Target, dephospho-CoA kinase from Alteromonadales: MREKELISNKYIVGVTGGIGCGKTTVTDLFAAKGIEIVDADVVARDVVVKGSAGLNALVEAFGDGILTEQHTLNRAALREIVFNDPQAKKKVNNILHPLIRANMLNQLKNTKSHYSILSAALLLENSLEKLVNRTLVIDITTKQQLERTLNRDGGNADTIKNIMAAQVSREKRLALANDVIDNTGGVDFLGPQVDKLHQSYRAFASKTAAKL

Starting design, a 94-residue minibinder: MKELTEEQLFKIFEEFGFGKFFKSFVGEYKEFVKLKAEKEESGDEDDEELKEEIQEVWRKIVESFELFLILFSEEELARLFDRLLEEYKKIQNQ

The predicted pose of the binder on its target:
Amino acid sequence: MREKELISNKYIVGVTGGIGCGKTTVTDLFAAKGIEIVDADVVARDVVVKGSAGLNALVEAFGDGILTEQHTLNRAALREIVFNDPQAKKKVNNILHPLIRANMLNQLKNTKSHYSILSAALLLENSLEKLVNRTLVIDITTKQQLERTLNRDGGNADTIKNIMAAQVSREKRLALANDVIDNTGGVDFLGPQVDKLHQSYRAFASKTAAKL
Amino acid sequence: MKELTEEQLFKIFEEFGFGKFFKSFVGEYKEFVKLKAEKEESGDEDDEELKEEIQEVWRKIVESFELFLILFSEEELARLFDRLLEEYKKIQNQ
């Protein structure tokens, strides 16, 4: 069974960019137009919430010592296990990756907007571009990326991952992009670019639906 | 503009108990860069063992990044961000 078959009737735009690129700002602009956003980074946290299959599987693998008194994941306890033991790290990933992927695909399958967005910081690094119809890259230079990450209030886009070079290079992102939003000049330039792309994506999605 | 050095970054990560993560992550990234440079210098696009080594290290980097997002709370990340911003501003005034 192919994963692409589960979402074959959906037109999906993958959205990514370097850390600090403005991904949430861009996806919020699309969401304001009625487009449903499936955020893979949020899914990754949701699969280990209290009562989840993911948390239950981790407890089966590592024991109750990874739980707080409130039966939520004790992140500090699990960190100590996984960052001292490569086999434990691999075991956590083997448990969680299938759950994250299944949840992400199920959310995409259930979207009802004209087209859908799959938002992921690691879209290209995890080869998720192969699941989507188009890849949209939000472009920012490496220096601006660091500055915006350090100047932003809270949030996942300000994780220190960009200074650790966890993502593919800017050049590779641009080479794999079908479309680019230019955020090198700042957020005031995003609205018109999103408007233009939205018109294109609606047209592409309608064309795909007519072939079905 | 002045940049934070790897040593400065490590000290900040260590303050929050993220030092082991930081060292592991940087080490994996440095190995990736080294292997990519070896491939470029060799010019042997058919070296399947080297290709597999590069992909394996990349998988480790991606796995570490995903675990970072899962295992560190938004509050912990916000505090780390604030501390990095504070240090970044300090070095601009030196």

The binder's third helix lies across the site. Its Leu67, Ile70 and Leu71 meet a largely hydrophobic patch that includes the target's Ala44, Leu78, Phe83, Val92 and Leu96, bordered by Arg45, Arg75, Arg79 and Lys89. The binder's second helix reaches target Phe83 and Ala165, and its fourth reaches target Arg79 and Leu150. Nothing here has been assayed, and all structures and effects on binding are model predictions.

The first round makes the substitution F81R in the binder's fourth helix, and the variant is expected to be a stronger binder than the start. Phe81 only grazes the target's Asp153. Arginine lies against target Arg152, Asn156 and Thr159, and hydrogen bonds to Asn156 and the Gly154 backbone. These polar contacts plausibly outweigh the nearby positive charge of Arg152, although the binder also shifts and trades contacts elsewhere. This becomes the running best.

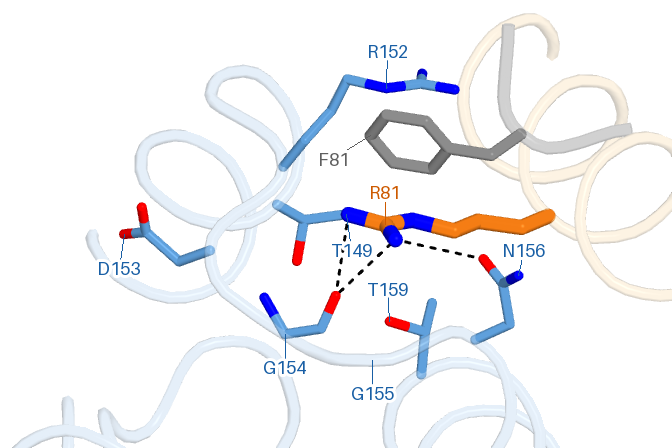
F81R, with the old side chain in gray, the new one in orange and target residues, including Arg152, Gly154, Asn156 and Thr159, in blue. Throughout, dashed lines are the polar contacts of just the one model drawn; some don't hold up in repeat predictions, and the text doesn't count them.

Next door, L80V is expected to bind about as well as the running best. Leucine and valine both rest on the target's Ile160, so the smaller hydrophobic side chain seems sufficient. The substitution is not kept.

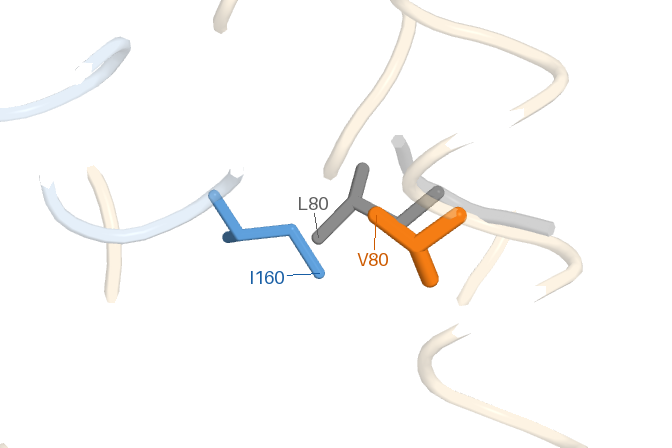
L80V beside target Ile160.

K20S, in the second helix, also leaves predicted binding about level. In the running best, Lys20 has no stable partner, whereas serine hydrogen bonds to target Glu80 and touches Phe83. The binder shifts and loses contacts with target Leu122 and Val168, which may cancel the gain. Lys20 stays.

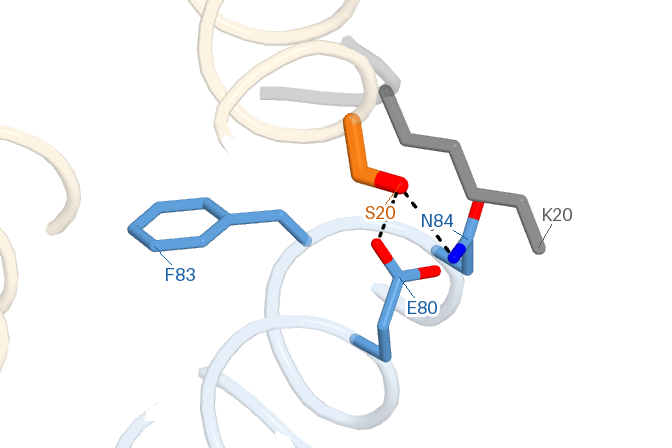
K20S near target Glu80, Phe83 and Asn84, with the old binder overlaid on the new pose.

With Y29N, further along that helix, the design is expected to be a weaker binder. Tyr29 lies against the target's Ala165 and Val168, while asparagine only brushes Ala166 and Gln167. It is probably too short to bridge the gap, and it is dropped.

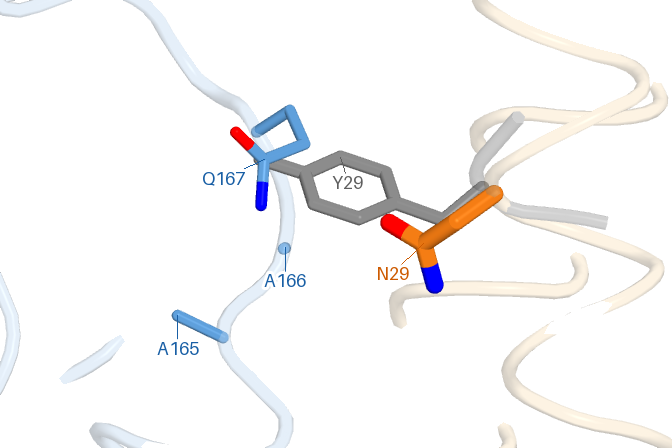
Y29N near target Ala165, Ala166 and Gln167, with the old binder overlaid on the new pose.

The next round combines F18H, W58F and Y88L, and a far weaker binder is expected. Beforehand, Phe18 has no lasting target contact, Trp58 sits on target Leu122 and Glu125, and Tyr88 on target Leu146 and Ile163. The variant cannot be placed reliably on the target, so there are no new contacts to explain the loss or single out a cause. None is kept.

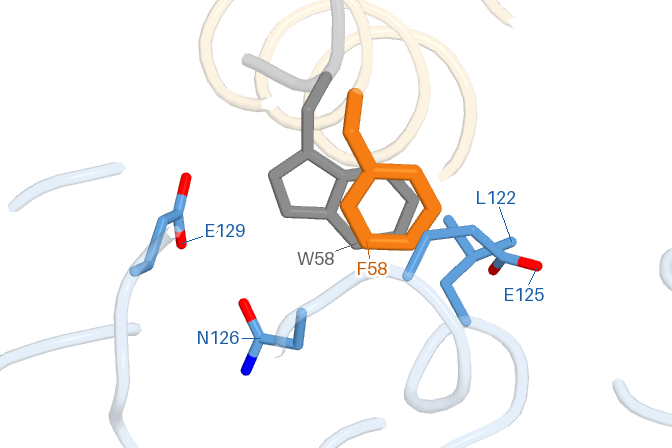
W58F near target Leu122 and Glu125, with the variant overlaid on the earlier design's pose.

E3Y with L69F is likewise expected to be a much weaker binder, again without a trustworthy pose. Glu3, in the binder's opening loop, hardly reaches target Thr142. Leu69, in the third helix, fits against target Asp41 and Ala44 and hydrogen bonds through its backbone to Arg45. A phenyl ring might crowd that spot, but its effect cannot be separated from that of E3Y. Both are discarded.

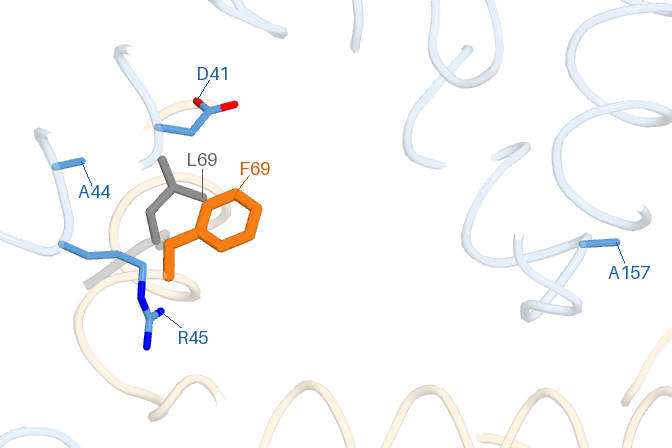
L69F beside target Asp41, Ala44 and Arg45.

Together, F18H, K20S and E63I give what is expected to be a weaker binder. His18 and Ser20 replace residues without stable contacts, and only skim target Arg79, Phe83 and Asn84. In the third helix, Glu63 touches target His97, whereas isoleucine meets target Lys89 and Asn93 in a shifted pose. Those polar neighbors may suit it poorly, though no substitution is isolated. The running best stands.

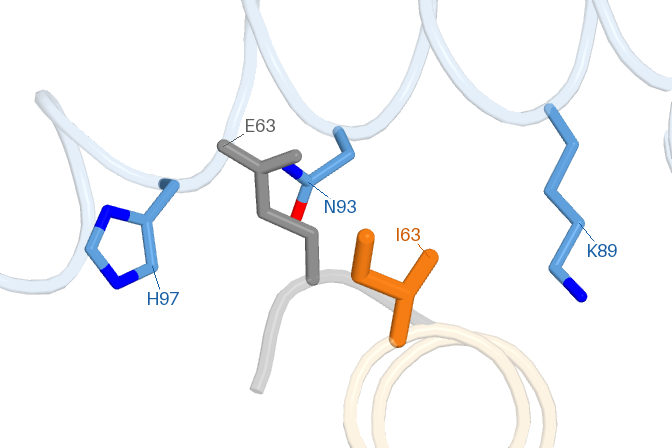
E63I among target Lys89, Asn93 and His97.

S73P and L77A, in the loop before the fourth helix and in the helix itself, are also expected to make a weaker binder. Ser73 lightly touches target Arg45 and Arg75, and Leu77 covers target Asn156 and Ile160. Neither replacement holds a contact, and the pose moves. Losing leucine's bulk and stiffening the loop could each contribute, and the pair is set aside.

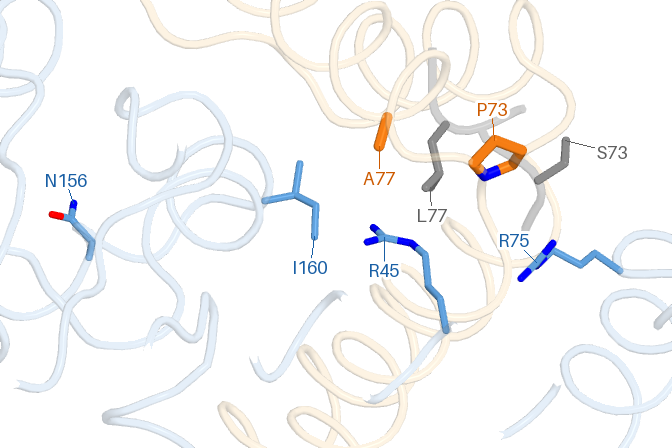
S73P and L77A with target Arg45, Arg75, Asn156 and Ile160.

The round combining F72S, A78D and Y88L is expected to yield a stronger binder. In the loop, serine gives up Phe72's packing against target Arg79 and Phe83. In the fourth helix, Asp78 hydrogen bonds to target Asn156, which alanine only grazes, and Leu88 meets target Leu150 in place of tyrosine's Leu146 and Ile163. The new bond and leucine pairing may help, but the binder also resettles, so credit belongs to the set. All three enter the running best.

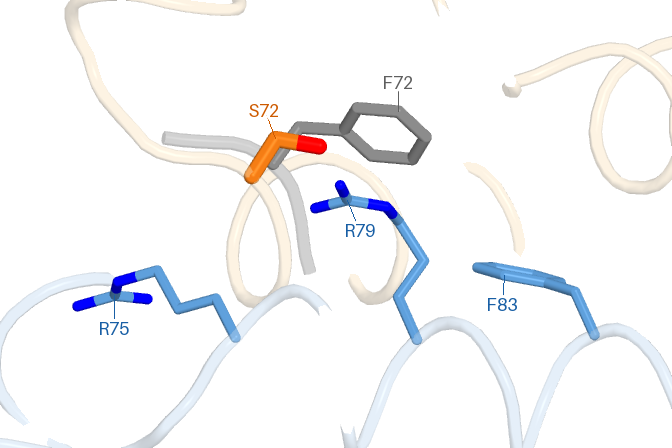
F72S near target Arg75, Arg79 and Phe83.

F65E, in the third helix, is expected to produce a weaker binder. Phe65 spreads across target Ile160, Lys161 and Met164, while glutamate touches only Leu122. A charged side chain is probably a poor replacement for a ring on this largely nonpolar surface, and Phe65 remains.

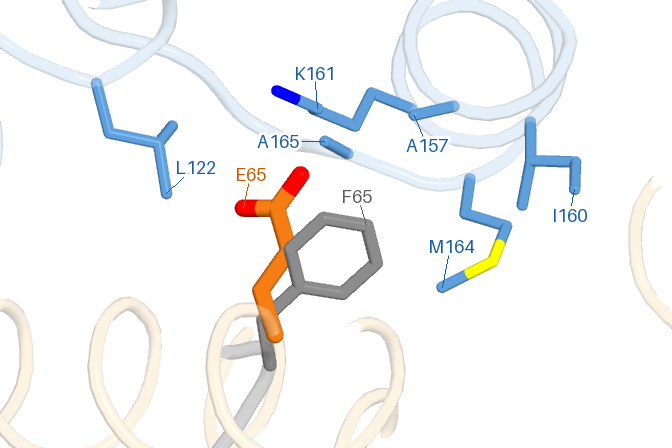
F65E among target Leu122, Ile160, Lys161 and Met164.

A weaker binder is also expected from F25M with W58R. Methionine keeps Phe25's contact with target Met164. Arginine keeps Trp58's contacts with target Glu125 and adds a hydrogen bond to the Leu124 backbone. These contacts do not explain the decline, though the two rings may fill space better or support the binder's fold. Neither substitution is retained.

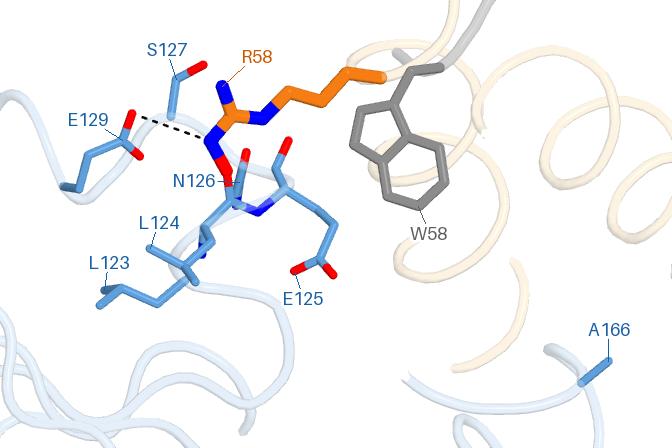
W58R beside target Leu124 and Glu125.

Pairing Y29K with K60E is expected to give a stronger binder. Tyr29 by now only skims target Ala165, while lysine hydrogen bonds to the backbone of target Met164, perhaps using reach that asparagine lacks. Position 60, in the third helix, holds no target contact before or after, but an indirect effect cannot be excluded. Both carry forward.

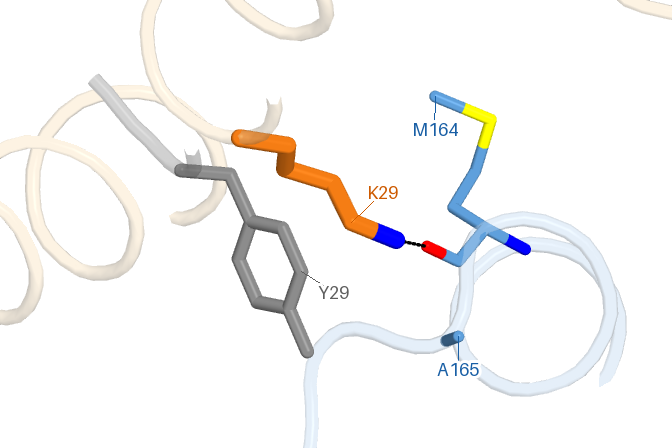
Y29K beside target Met164 and Ala165.

The combination of L67Y, L71I and L85A is expected to be a far weaker binder. In the third helix, Tyr67 keeps target Val82 and Val92 but loses target Lys89, and Ile71 keeps target Arg79 but loses Leu78. In the fourth, Leu85 nestles among target Thr149, Leu150, Arg152 and Thr159, where alanine makes only glancing contact. Poorer packing on both sides of the site is the likely cause, with each share unknown. The leucines stay.

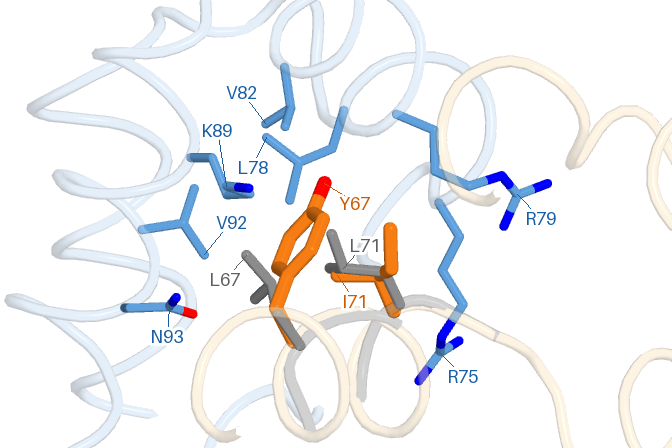
L67Y and L71I with target Leu78, Arg79, Val82, Lys89 and Val92.

K20S together with S24T is expected to be a stronger binder. Lys20 now forms a salt bridge with target Glu80 and a hydrogen bond with Asn84; serine instead hydrogen bonds to Glu80 and touches Phe83. One turn along, Ser24 scarcely reaches target Phe83, while threonine rests against it and bonds to its backbone, perhaps helped by its extra methyl group. K20S alone made little difference, but in an earlier design, so threonine cannot take sole credit. The pair joins the running best.

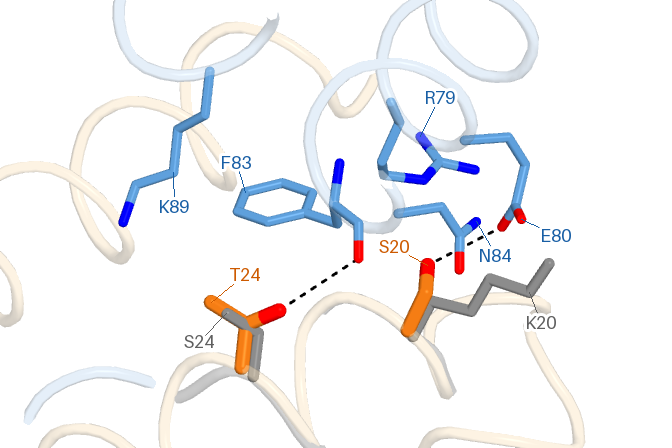
K20S and S24T beside target Glu80, Phe83 and Asn84.

K89I, in the binder's fourth helix, is expected to be neither a stronger nor a weaker binder. The binder's Lys89 leans on target Leu150, which isoleucine only grazes, suggesting that this contact matters little. It is not adopted.

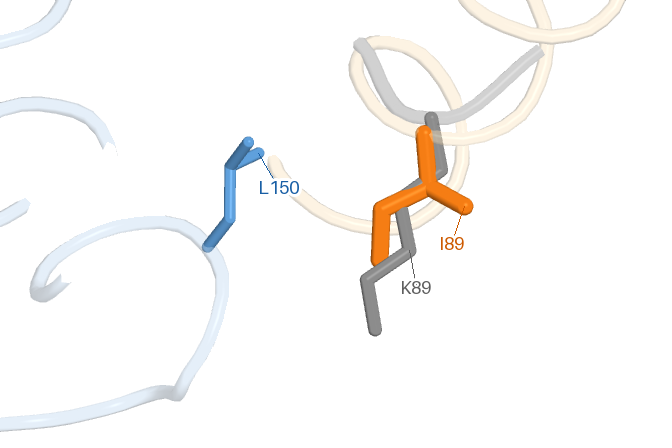
K89I beside target Leu150.

K89D also leaves expected binding essentially unchanged. Aspartate loses contact with target Leu150 and reverses the charge, which again suggests a tolerant edge position. The running best keeps its lysine.

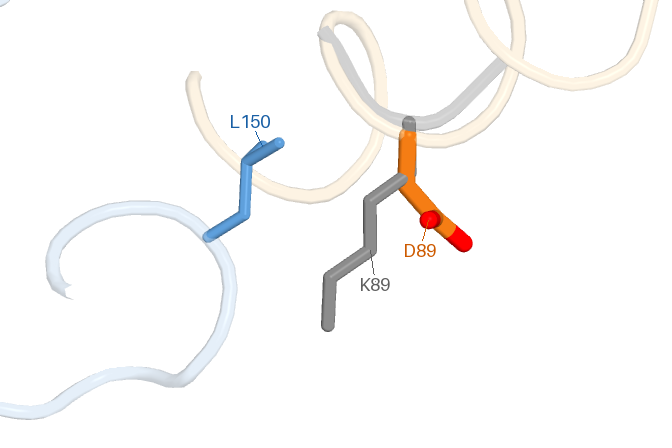
K89D beside target Leu150.

The best design overall carries K20S, S24T, Y29K, K60E, F72S, A78D, F81R and Y88L. It has a confidently modelled interface and is expected to be a far stronger binder than the start.

Final design: MKELTEEQLFKIFEEFGFGSFFKTFVGEKKEFVKLKAEKEESGDEDDEELKEEIQEVWREIVESFELFLILSSEEELDRLRDRLLEELKKIQNQ

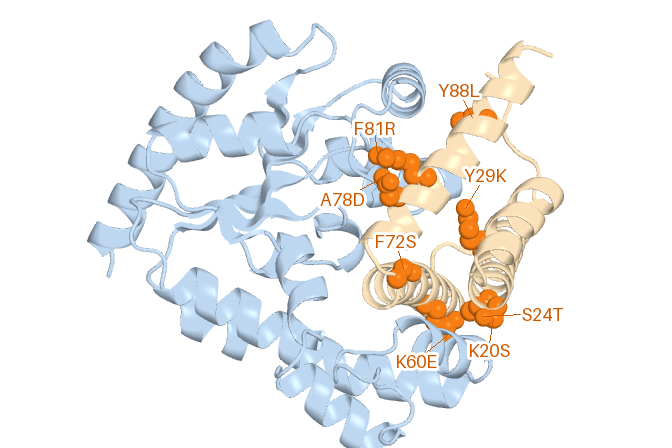
The final complex, with the target in pale blue, the binder in pale orange and side chains that differ from the start as orange spheres.

For this target, the predictions favor a hydrophobic center on the binder's third helix. Leu67, Ile70 and Leu71 cover the patch around target Leu78, Val82 and Leu96, and Phe65 covers target Ile160 and Met164. The fourth helix adds aliphatic packing, with Leu77 and either leucine or valine at 80 on target Ile160, and Leu85 and Leu88 on target Leu150.

Around that center, the predictions favor polar side chains that reach a partner: Arg81 and Asp78 at target Asn156, Lys29 at the target's Met164 backbone, and small hydroxyl-bearing residues at 20 and 24 by target Glu80 and Phe83. Of these gains, only Arg81 is shown in isolation. Binder position 89 tolerates varied chemistry.

The clearest things to avoid are glutamate at binder position 65 and asparagine at 29. With less certainty, since the evidence comes from combined substitutions, the predictions also disfavor replacing Trp58, reshaping the leucines at 67, 69 and 71, and trimming Leu77 or Leu85 to alanine.